Interviewer: The target is a SiaC family regulatory phosphoprotein domain-containing protein from Marivirga.

Target sequence: MFRMSGTHQRPTVVIDIEKGFFEISGSSIPENPMDVFTPIFDHLNRYMEDPCPVTELHFRLDYFNTSTSKLMLDMIHKMESIKEQNGKDVKIKWFYREADDDMMEIGEDFANLCRLPIEIIPYS

Starting binder: SRRRRRRRRRLRQEERFLREAMREFGEAVAALVEAIRNAGDGEEGQRRVREEAREVADYFLLIKIALRFIRRLQ

Predicted complex (target, then binder):
Amino acid sequence: MFRMSGTHQRPTVVIDIEKGFFEISGSSIPENPMDVFTPIFDHLNRYMEDPCPVTELHFRLDYFNTSTSKLMLDMIHKMESIKEQNGKDVKIKWFYREADDDMMEIGEDFANLCRLPIEIIPYS
Amino acid sequence: SRRRRRRRRRLRQEERFLREAMREFGEAVAALVEAIRNAGDGEEGQRRVREEAREVADYFLLIKIALRFIRRLQ
Repeated sequence: MFRMSGTHQRPTVVIDIEKGFFEISGSSIPENPMDVFTPIFDHLNRYMEDPCPVTELHFRLDYFNTSTSKLMLDMIHKMESIKEQNGKDVKIKWFYREADDDMMEIGEDFANLCRLPIEIIPYS
Repeated sequence: SRRRRRRRRRLRQEERFLREAMREFGEAVAALVEAIRNAGDGEEGQRRVREEAREVADYFLLIKIALRFIRRLQ
């Protein structure tokens, strides 16, 4: 299990290769996005060599920026490849605070673009 | 104030990202036009068209997101 503890600018990241679980949560407005995302992609690229039968990707961000959005799209592309190239199931979930209409709408925009279903899940 | 300076820094950062996304969008559109022109009826050509179209859609989404953040920061 790999864990990166978040700050007010950096997200918390949890990766469990044995369970095929990836989660990014908290706030993501890092000054250098690759400090956060290089380790994530290193783990994800190795994982894709032999993915679990079901892979779960959770986005649970309260606050983020456009550079994070680009890197989330890159993660989504890799999830699509797991399904399309390896034939393994992928579940993508977008969690947003109820009443945060902007976060909900951004999640819907990702879902409309993605070739895999993204479940948009409110929480209070 | 410190909060106002931080917000202004973030706004400039998002504006830089918007400019970059717009540039990449333009390049992606040009690549899509070339892919369509060269595709013919073959599967390889049509696959490339779909890939370039997705790149255009990706950058369009990033432009939308950047504009939303800029609006919130103003």

Designer: All structures and binding changes here are computed predictions, unconfirmed by measurement.

Interviewer: Does the binder mutant R54→Y/A57→E hold the target more firmly than the starting baseline?

Designer: No, less firmly, by prediction. In binder helix 2, R54 lies against the target's H77 and L113 and forms a salt bridge with E80. Tyrosine trades those for packing on target R115, while position 57 only grazes L113 either way. Either mutation could be responsible.

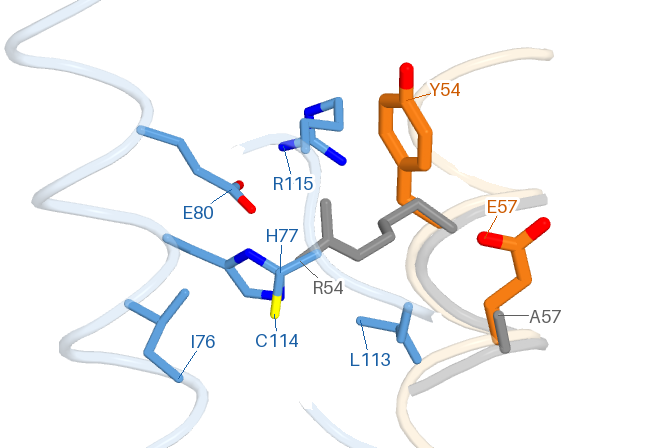
R54→Y/A57→E near target H77, E80, L113 and R115, with old side chains gray, new ones orange and target residues blue. The close-ups each come from a single predicted structure, whose polar contacts are dashed; only those that persist from model to model count as bonds in the text.

Interviewer: Would Y59→M/A66→L tighten or loosen the grip?

Designer: Loosen it greatly, the prediction says. Methionine loses Y59's packing on target K70. Leucine makes less contact with target T66 than alanine does, and binder E14 loses its hydrogen bond to that residue's backbone. Perhaps the larger side chain fits poorly there.

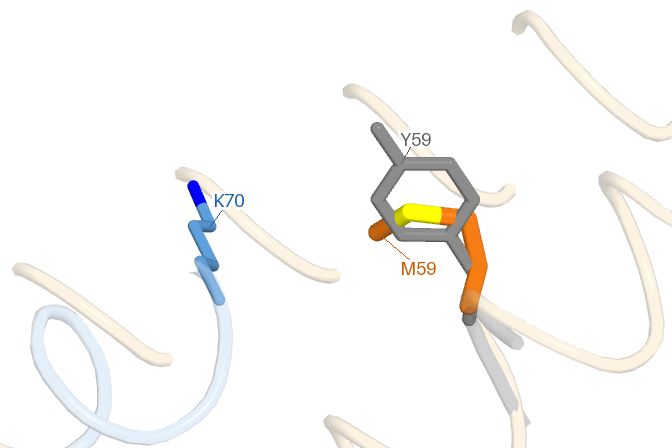
Y59→M beside target K70.

Interviewer: What is your estimate for E14→Y/F17→L: stronger, weaker or preserved binding?

Designer: Much weaker, by this estimate. In helix 1, E14 hydrogen-bonds to the side chain and backbone of target T66, and F17 covers T66 and S67. Tyrosine turns to the target's Y63–N65 loop, and leucine keeps only T66. The new loop contacts apparently cannot replace that hold.

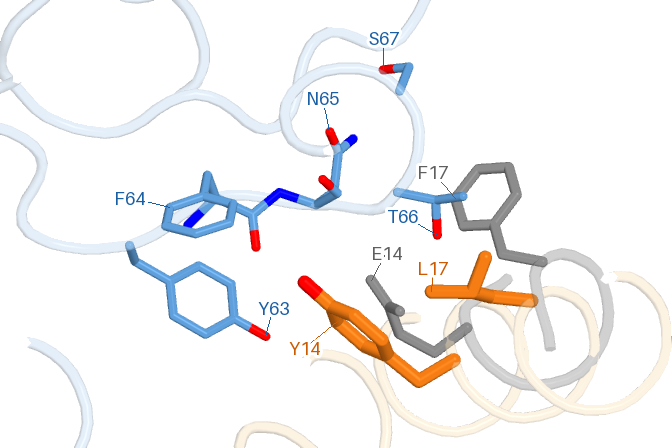
E14→Y/F17→L along target Y63 through S67.

Interviewer: True or false: R68→F strengthens binding.

Designer: False; predicted binding is essentially unchanged, so the baseline stays. Phenylalanine gives up salt bridges to target D102 and E105 but still packs on D102 and I106. This suggests that covering the surface can substitute for charge pairing here.

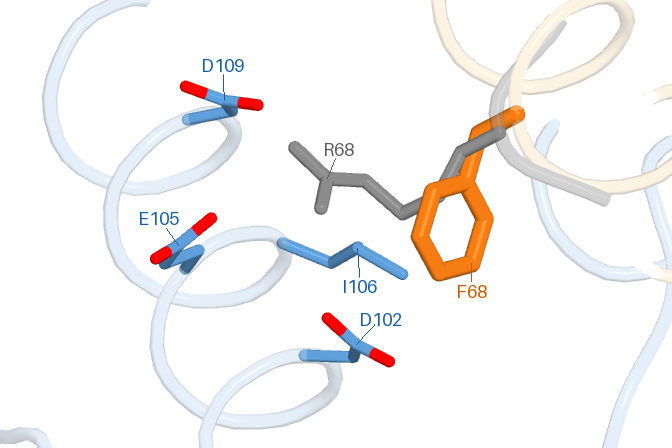
R68→F near target D102, E105 and I106.

Interviewer: Does L62→A/R72→D make the binder stick better?

Designer: No, computed binding is far worse. L62 nestles against target S69, K70 and L73, a patch alanine is too short to fill. Aspartate replaces R72's salt bridge to target D102 with like charges close together. Both changes plausibly hurt.

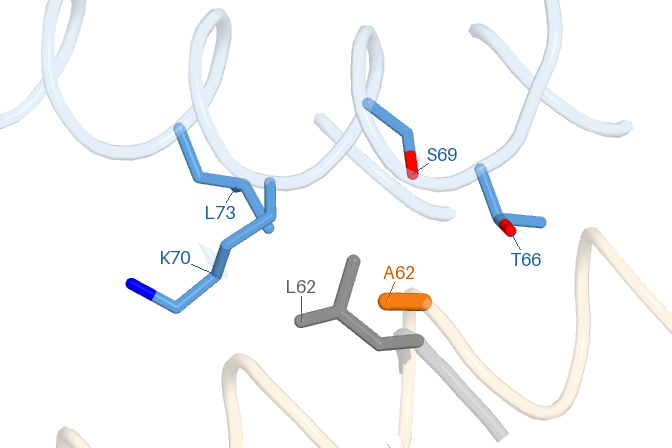
L62→A near target T66, S69, K70 and L73.

Interviewer: Does K64→E/F69→H raise, lower or preserve binding?

Designer: Lowers it, in the prediction. Binder K64 pairs with target D109, which glutamate should repel. Binder F69 spans target F64, N65, T66 and I106; histidine hydrogen-bonds to the F64 backbone and packs only on N65. Their shares of the loss are unresolved.

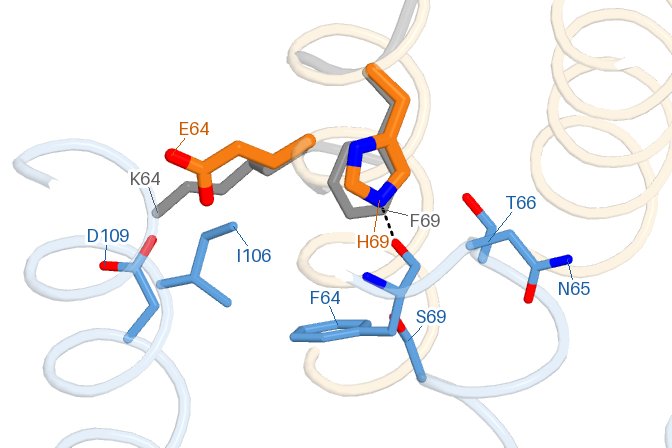
K64→E/F69→H near target F64, N65, I106 and D109.

Interviewer: Does D58→Y leave the target bound more firmly than the baseline does?

Designer: No, it is predicted to be held far less firmly. D58 touches target L73 and hydrogen-bonds to H77. Tyrosine packs on L73 and L113, but that bond disappears and the binder shifts. A short polar side chain seems to suit this spot better than a ring.

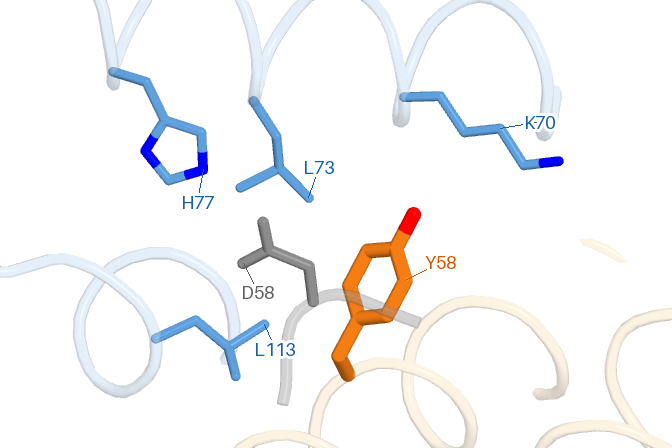
D58→Y near target L73, H77 and L113.

Interviewer: Would the binder mutations I65→V/L73→I tighten or loosen the grip?

Designer: Loosen it sharply, as modelled. I65 packs on target S69, I106 and F110. Valine, one carbon smaller, loses F110 and only brushes the others. Binder position 73 hardly reaches target Y63 in either form, so I suspect the valine.

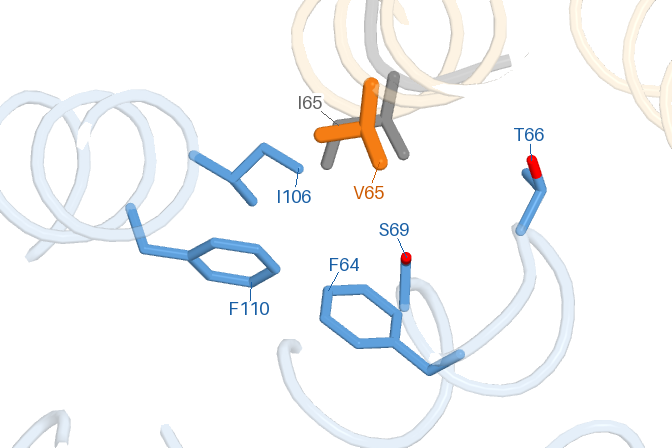
I65→V near target S69, I106 and F110.

Interviewer: Would you estimate that A57→W/I65→V strengthens, weakens or preserves binding?

Designer: Weakens it greatly, by this estimate. Tryptophan gains packing on target L113, though binder R54 loses its own contact there. Valine again falls short of target F110. That repetition suggests position 65 needs more reach, although neither mutant isolates it.

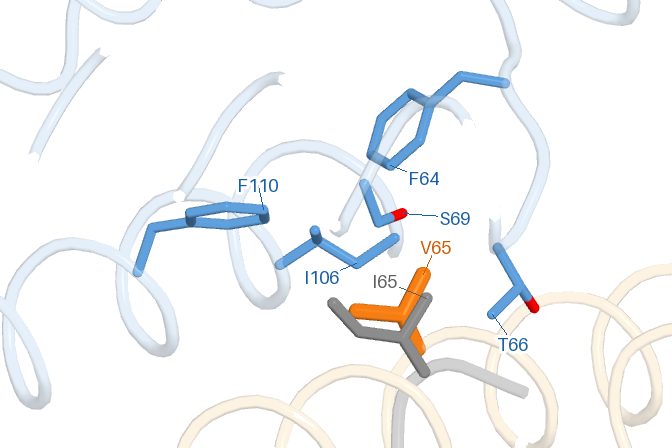
I65→V beside target F64, S69, I106 and F110.

Interviewer: True or false: E14→P/L61→E strengthens binding.

Designer: False; predicted binding gets weaker, and the binder sits differently. Proline loses the hydrogen bonds to target T66 and can disrupt a helix. L61 covers target L73, D109, F110 and L113, whereas glutamate keeps only L113. A charge probably suits that largely hydrophobic patch poorly.

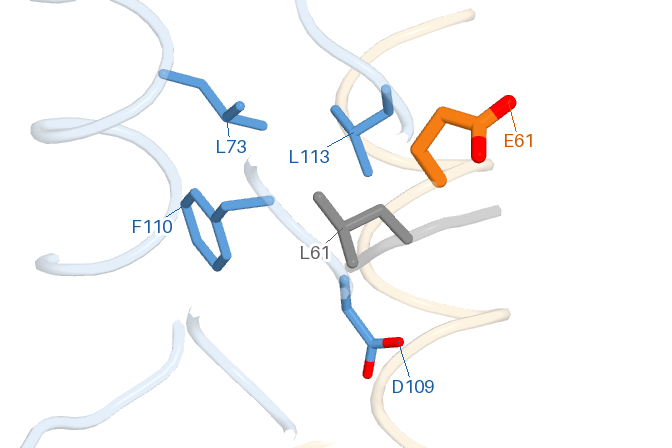
L61→E near target L73, D109, F110 and L113.

Interviewer: Does F17→L/R68→A help the binder stick?

Designer: No, the prediction is far worse. Leucine still packs on target T66 and S67, but alanine abandons D102, E105 and I106. Since phenylalanine is tolerated at 68, lost bulk may matter more than lost charge, though F17→L could contribute.

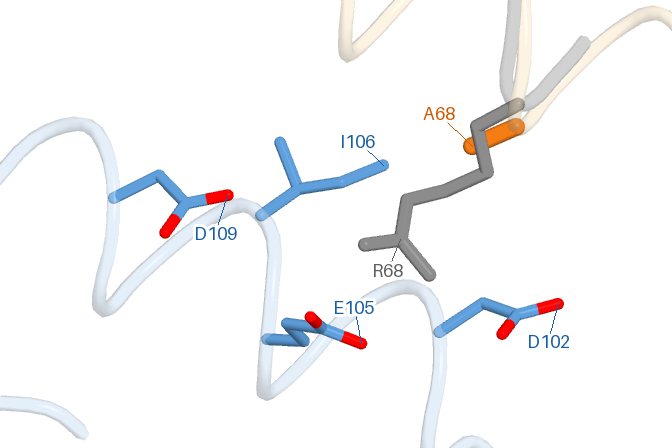
R68→A near target D102, E105 and I106.

Interviewer: Does R10→Q raise, lower or preserve binding?

Designer: Raises predicted binding, and this mutant becomes the baseline. R10 packs on and hydrogen-bonds to target Y63, while glutamine only skims Y63 and I29. Binder R72 now leaves target D102 to take over both interactions with Y63, and binder E14 adds packing on target T66. The benefit may come from that rearrangement.

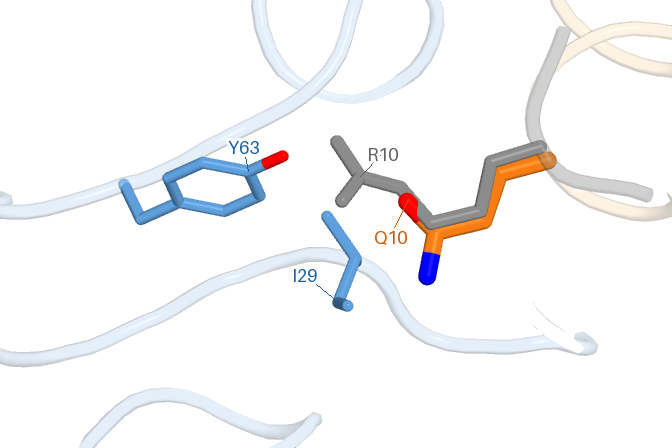
R10→Q near target I29 and Y63.

Interviewer: Is the target held more firmly with R6→E/I65→L added?

Designer: Yes, more firmly by prediction, so both mutations join the baseline. R6 scarcely meets target Q9; glutamate hydrogen-bonds to it, despite the like charge of target E31 nearby. In the Q10 baseline, I65 packs on target S69 and F110, whereas leucine reaches I106 and F110. That looks like a better hydrophobic match, but either mutation could supply the gain.

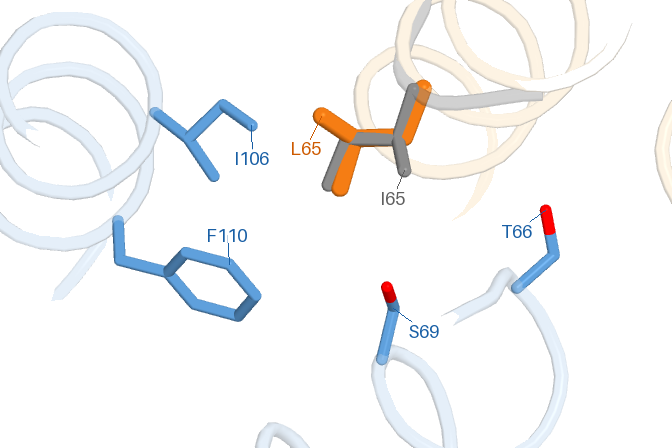
I65→L near target S69, I106 and F110.

Interviewer: Would Y59→L tighten or loosen the grip?

Designer: Neither, likely, going by the prediction. In this baseline Y59 only grazes target K70, and leucine makes no lasting contact, so there seems little to lose. The baseline keeps tyrosine.

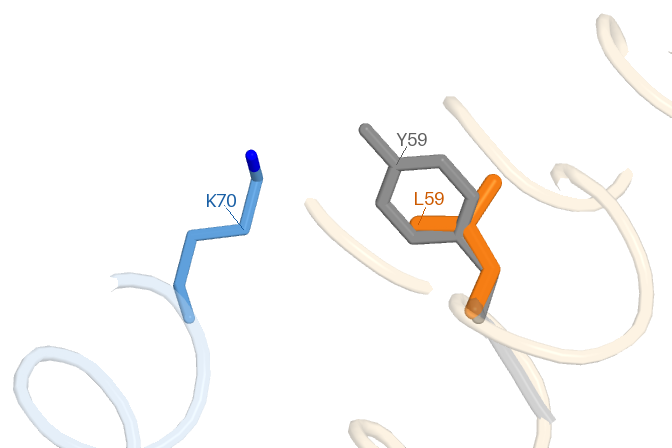
Y59→L beside target K70.

Interviewer: What is your estimate for R54→V?

Designer: It preserves binding, by this estimate, and the baseline keeps arginine. Valine retains target H77 and loses L113 and the E80 salt bridge, but also removes a positive charge near target R115. Binder D58, L61 and L62 gain packing. These effects may cancel; the salt bridge appears dispensable.

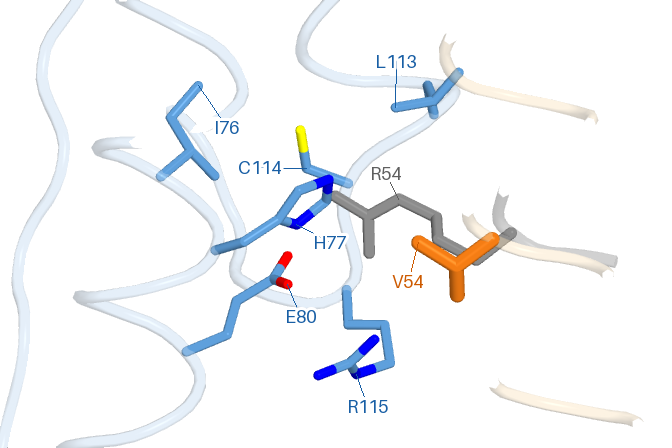
R54→V near target H77, E80, L113 and R115.

Interviewer: True or false: F69→R strengthens binding.

Designer: False; computed binding weakens. Arginine hydrogen-bonds to target T66, S69 and the F64 backbone, but loses the ring's packing on T66 and I106. Binder R72 also leaves target Y63 and F64 for D102. The added polar contacts apparently don't compensate.

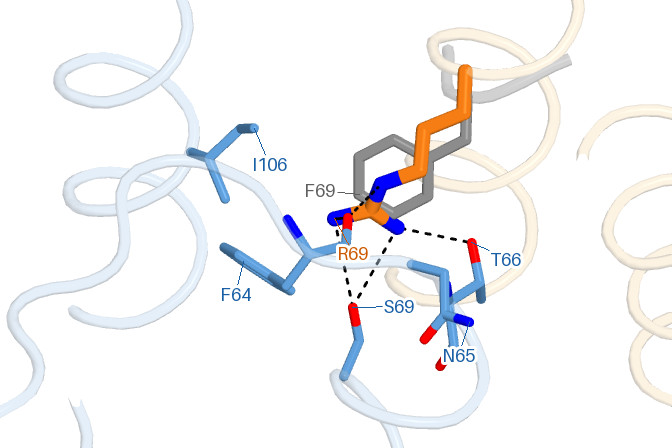
F69→R near target F64, N65, T66, S69 and I106.

Interviewer: Do the binder mutations F69→I/L73→F make it stick better?

Designer: No, predicted binding is much worse. Isoleucine keeps target N65 and T66 but misses F64 and I106, and binder R72 loses its hydrogen bonds to that loop. Position 73 gives up only a glancing contact with target Y63. Hydrophobicity alone may be insufficient at 69, though the mutations aren't separated.

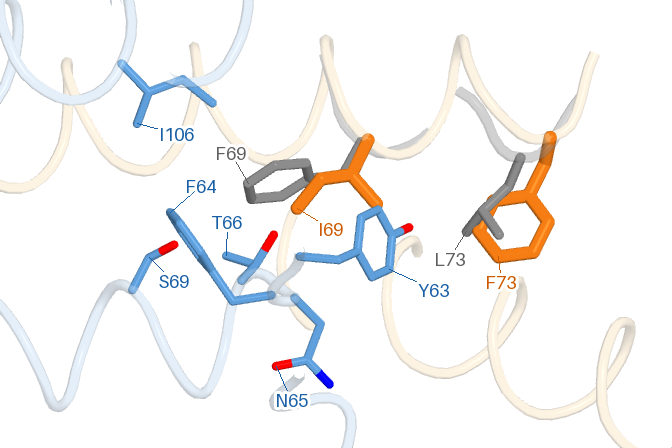
F69→I/L73→F near target Y63, F64, N65, T66 and I106.

Interviewer: Does A66→S/F69→Y raise, lower or preserve binding?

Designer: Lowers it, as computed. Serine packs on target T66 as alanine does. Tyrosine contacts target Y63 and N65, leaving F64, T66 and I106, and binder R72 again loses its loop hydrogen bonds. The extra hydroxyl may displace the ring, though serine could share the blame.

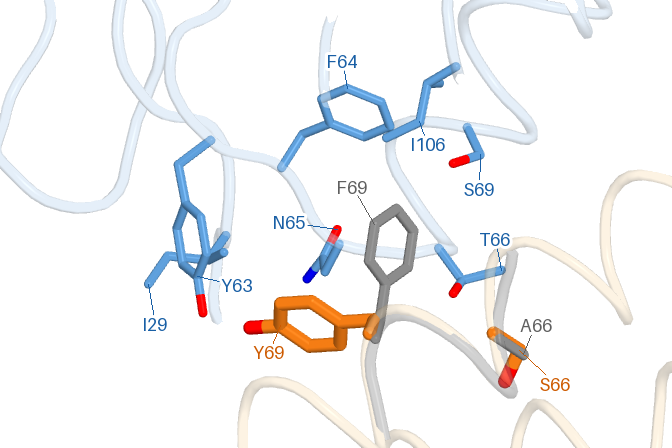
A66→S/F69→Y near target Y63, F64, N65, T66 and I106.

Interviewer: Does F69→N leave the target bound more firmly?

Designer: No, less firmly in the prediction. Asparagine offers a hydrogen bond to target T66 in place of the ring's broad packing, and binder R72 swaps its loop hydrogen bonds for target D102. Every replacement tried at 69 loses target I106, suggesting that phenylalanine's value lies in bridging that residue and the loop.

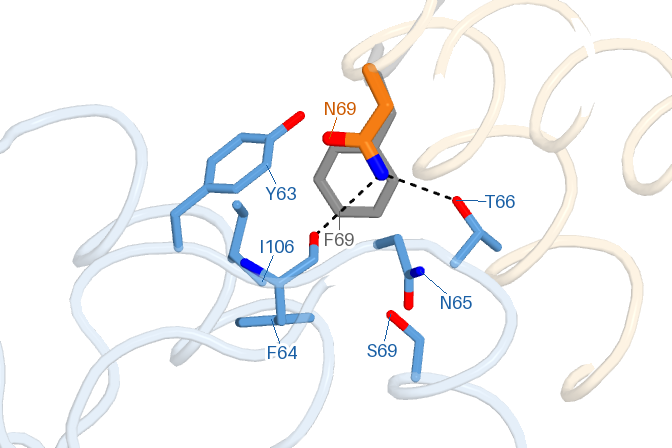
F69→N near target F64, N65, T66 and I106.

Interviewer: Which design comes out best overall?

Designer: The one carrying R6→E/R10→Q/I65→L. It is predicted to bind far better than the start, with a confidently modelled interface.

Final binder: SRRRRERRRQLRQEERFLREAMREFGEAVAALVEAIRNAGDGEEGQRRVREEAREVADYFLLIKLALRFIRRLQ

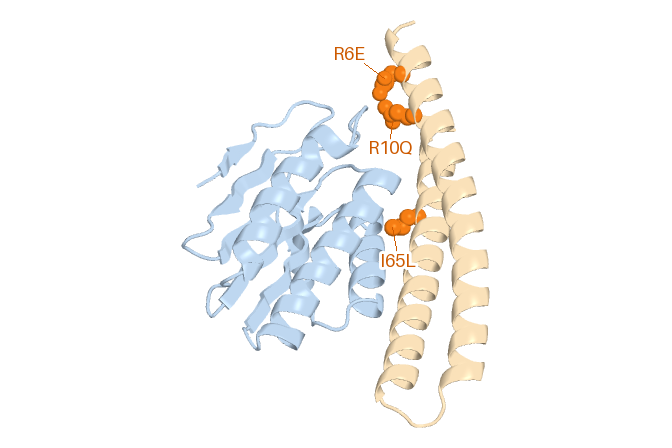
The final complex, with the target pale blue, the binder pale orange and side chains that differ from the start as orange spheres.

Interviewer: What does this target want from a binder?

Designer: The predictions favor a hydrophobic face on binder helix 2. L61 and L65 cover the target's I106, F110 and L113 patch, L62 meets target S69, K70 and L73, and F69 links the target's F64 loop to I106. Small A66 rests on target T66, which E14 and F17 also hold from helix 1.

Around that core, they favor short, polar D58 beside target H77, positive K64 facing target D109, and a large side chain at 68. Glutamine at 10 is preferred to arginine, with binder R72 engaging target Y63, and E6 can bond to target Q9. Binder positions 54 and 59 tolerate some substitution.

The predictions argue against shrinking binder residues 62, 65 or 68, replacing F69, adding bulk at 58 or 66, and placing acids at 61, 64 or 72. Many of those warnings rest on paired mutations; the cases for keeping D58 and F69 rest on single ones and are the clearest.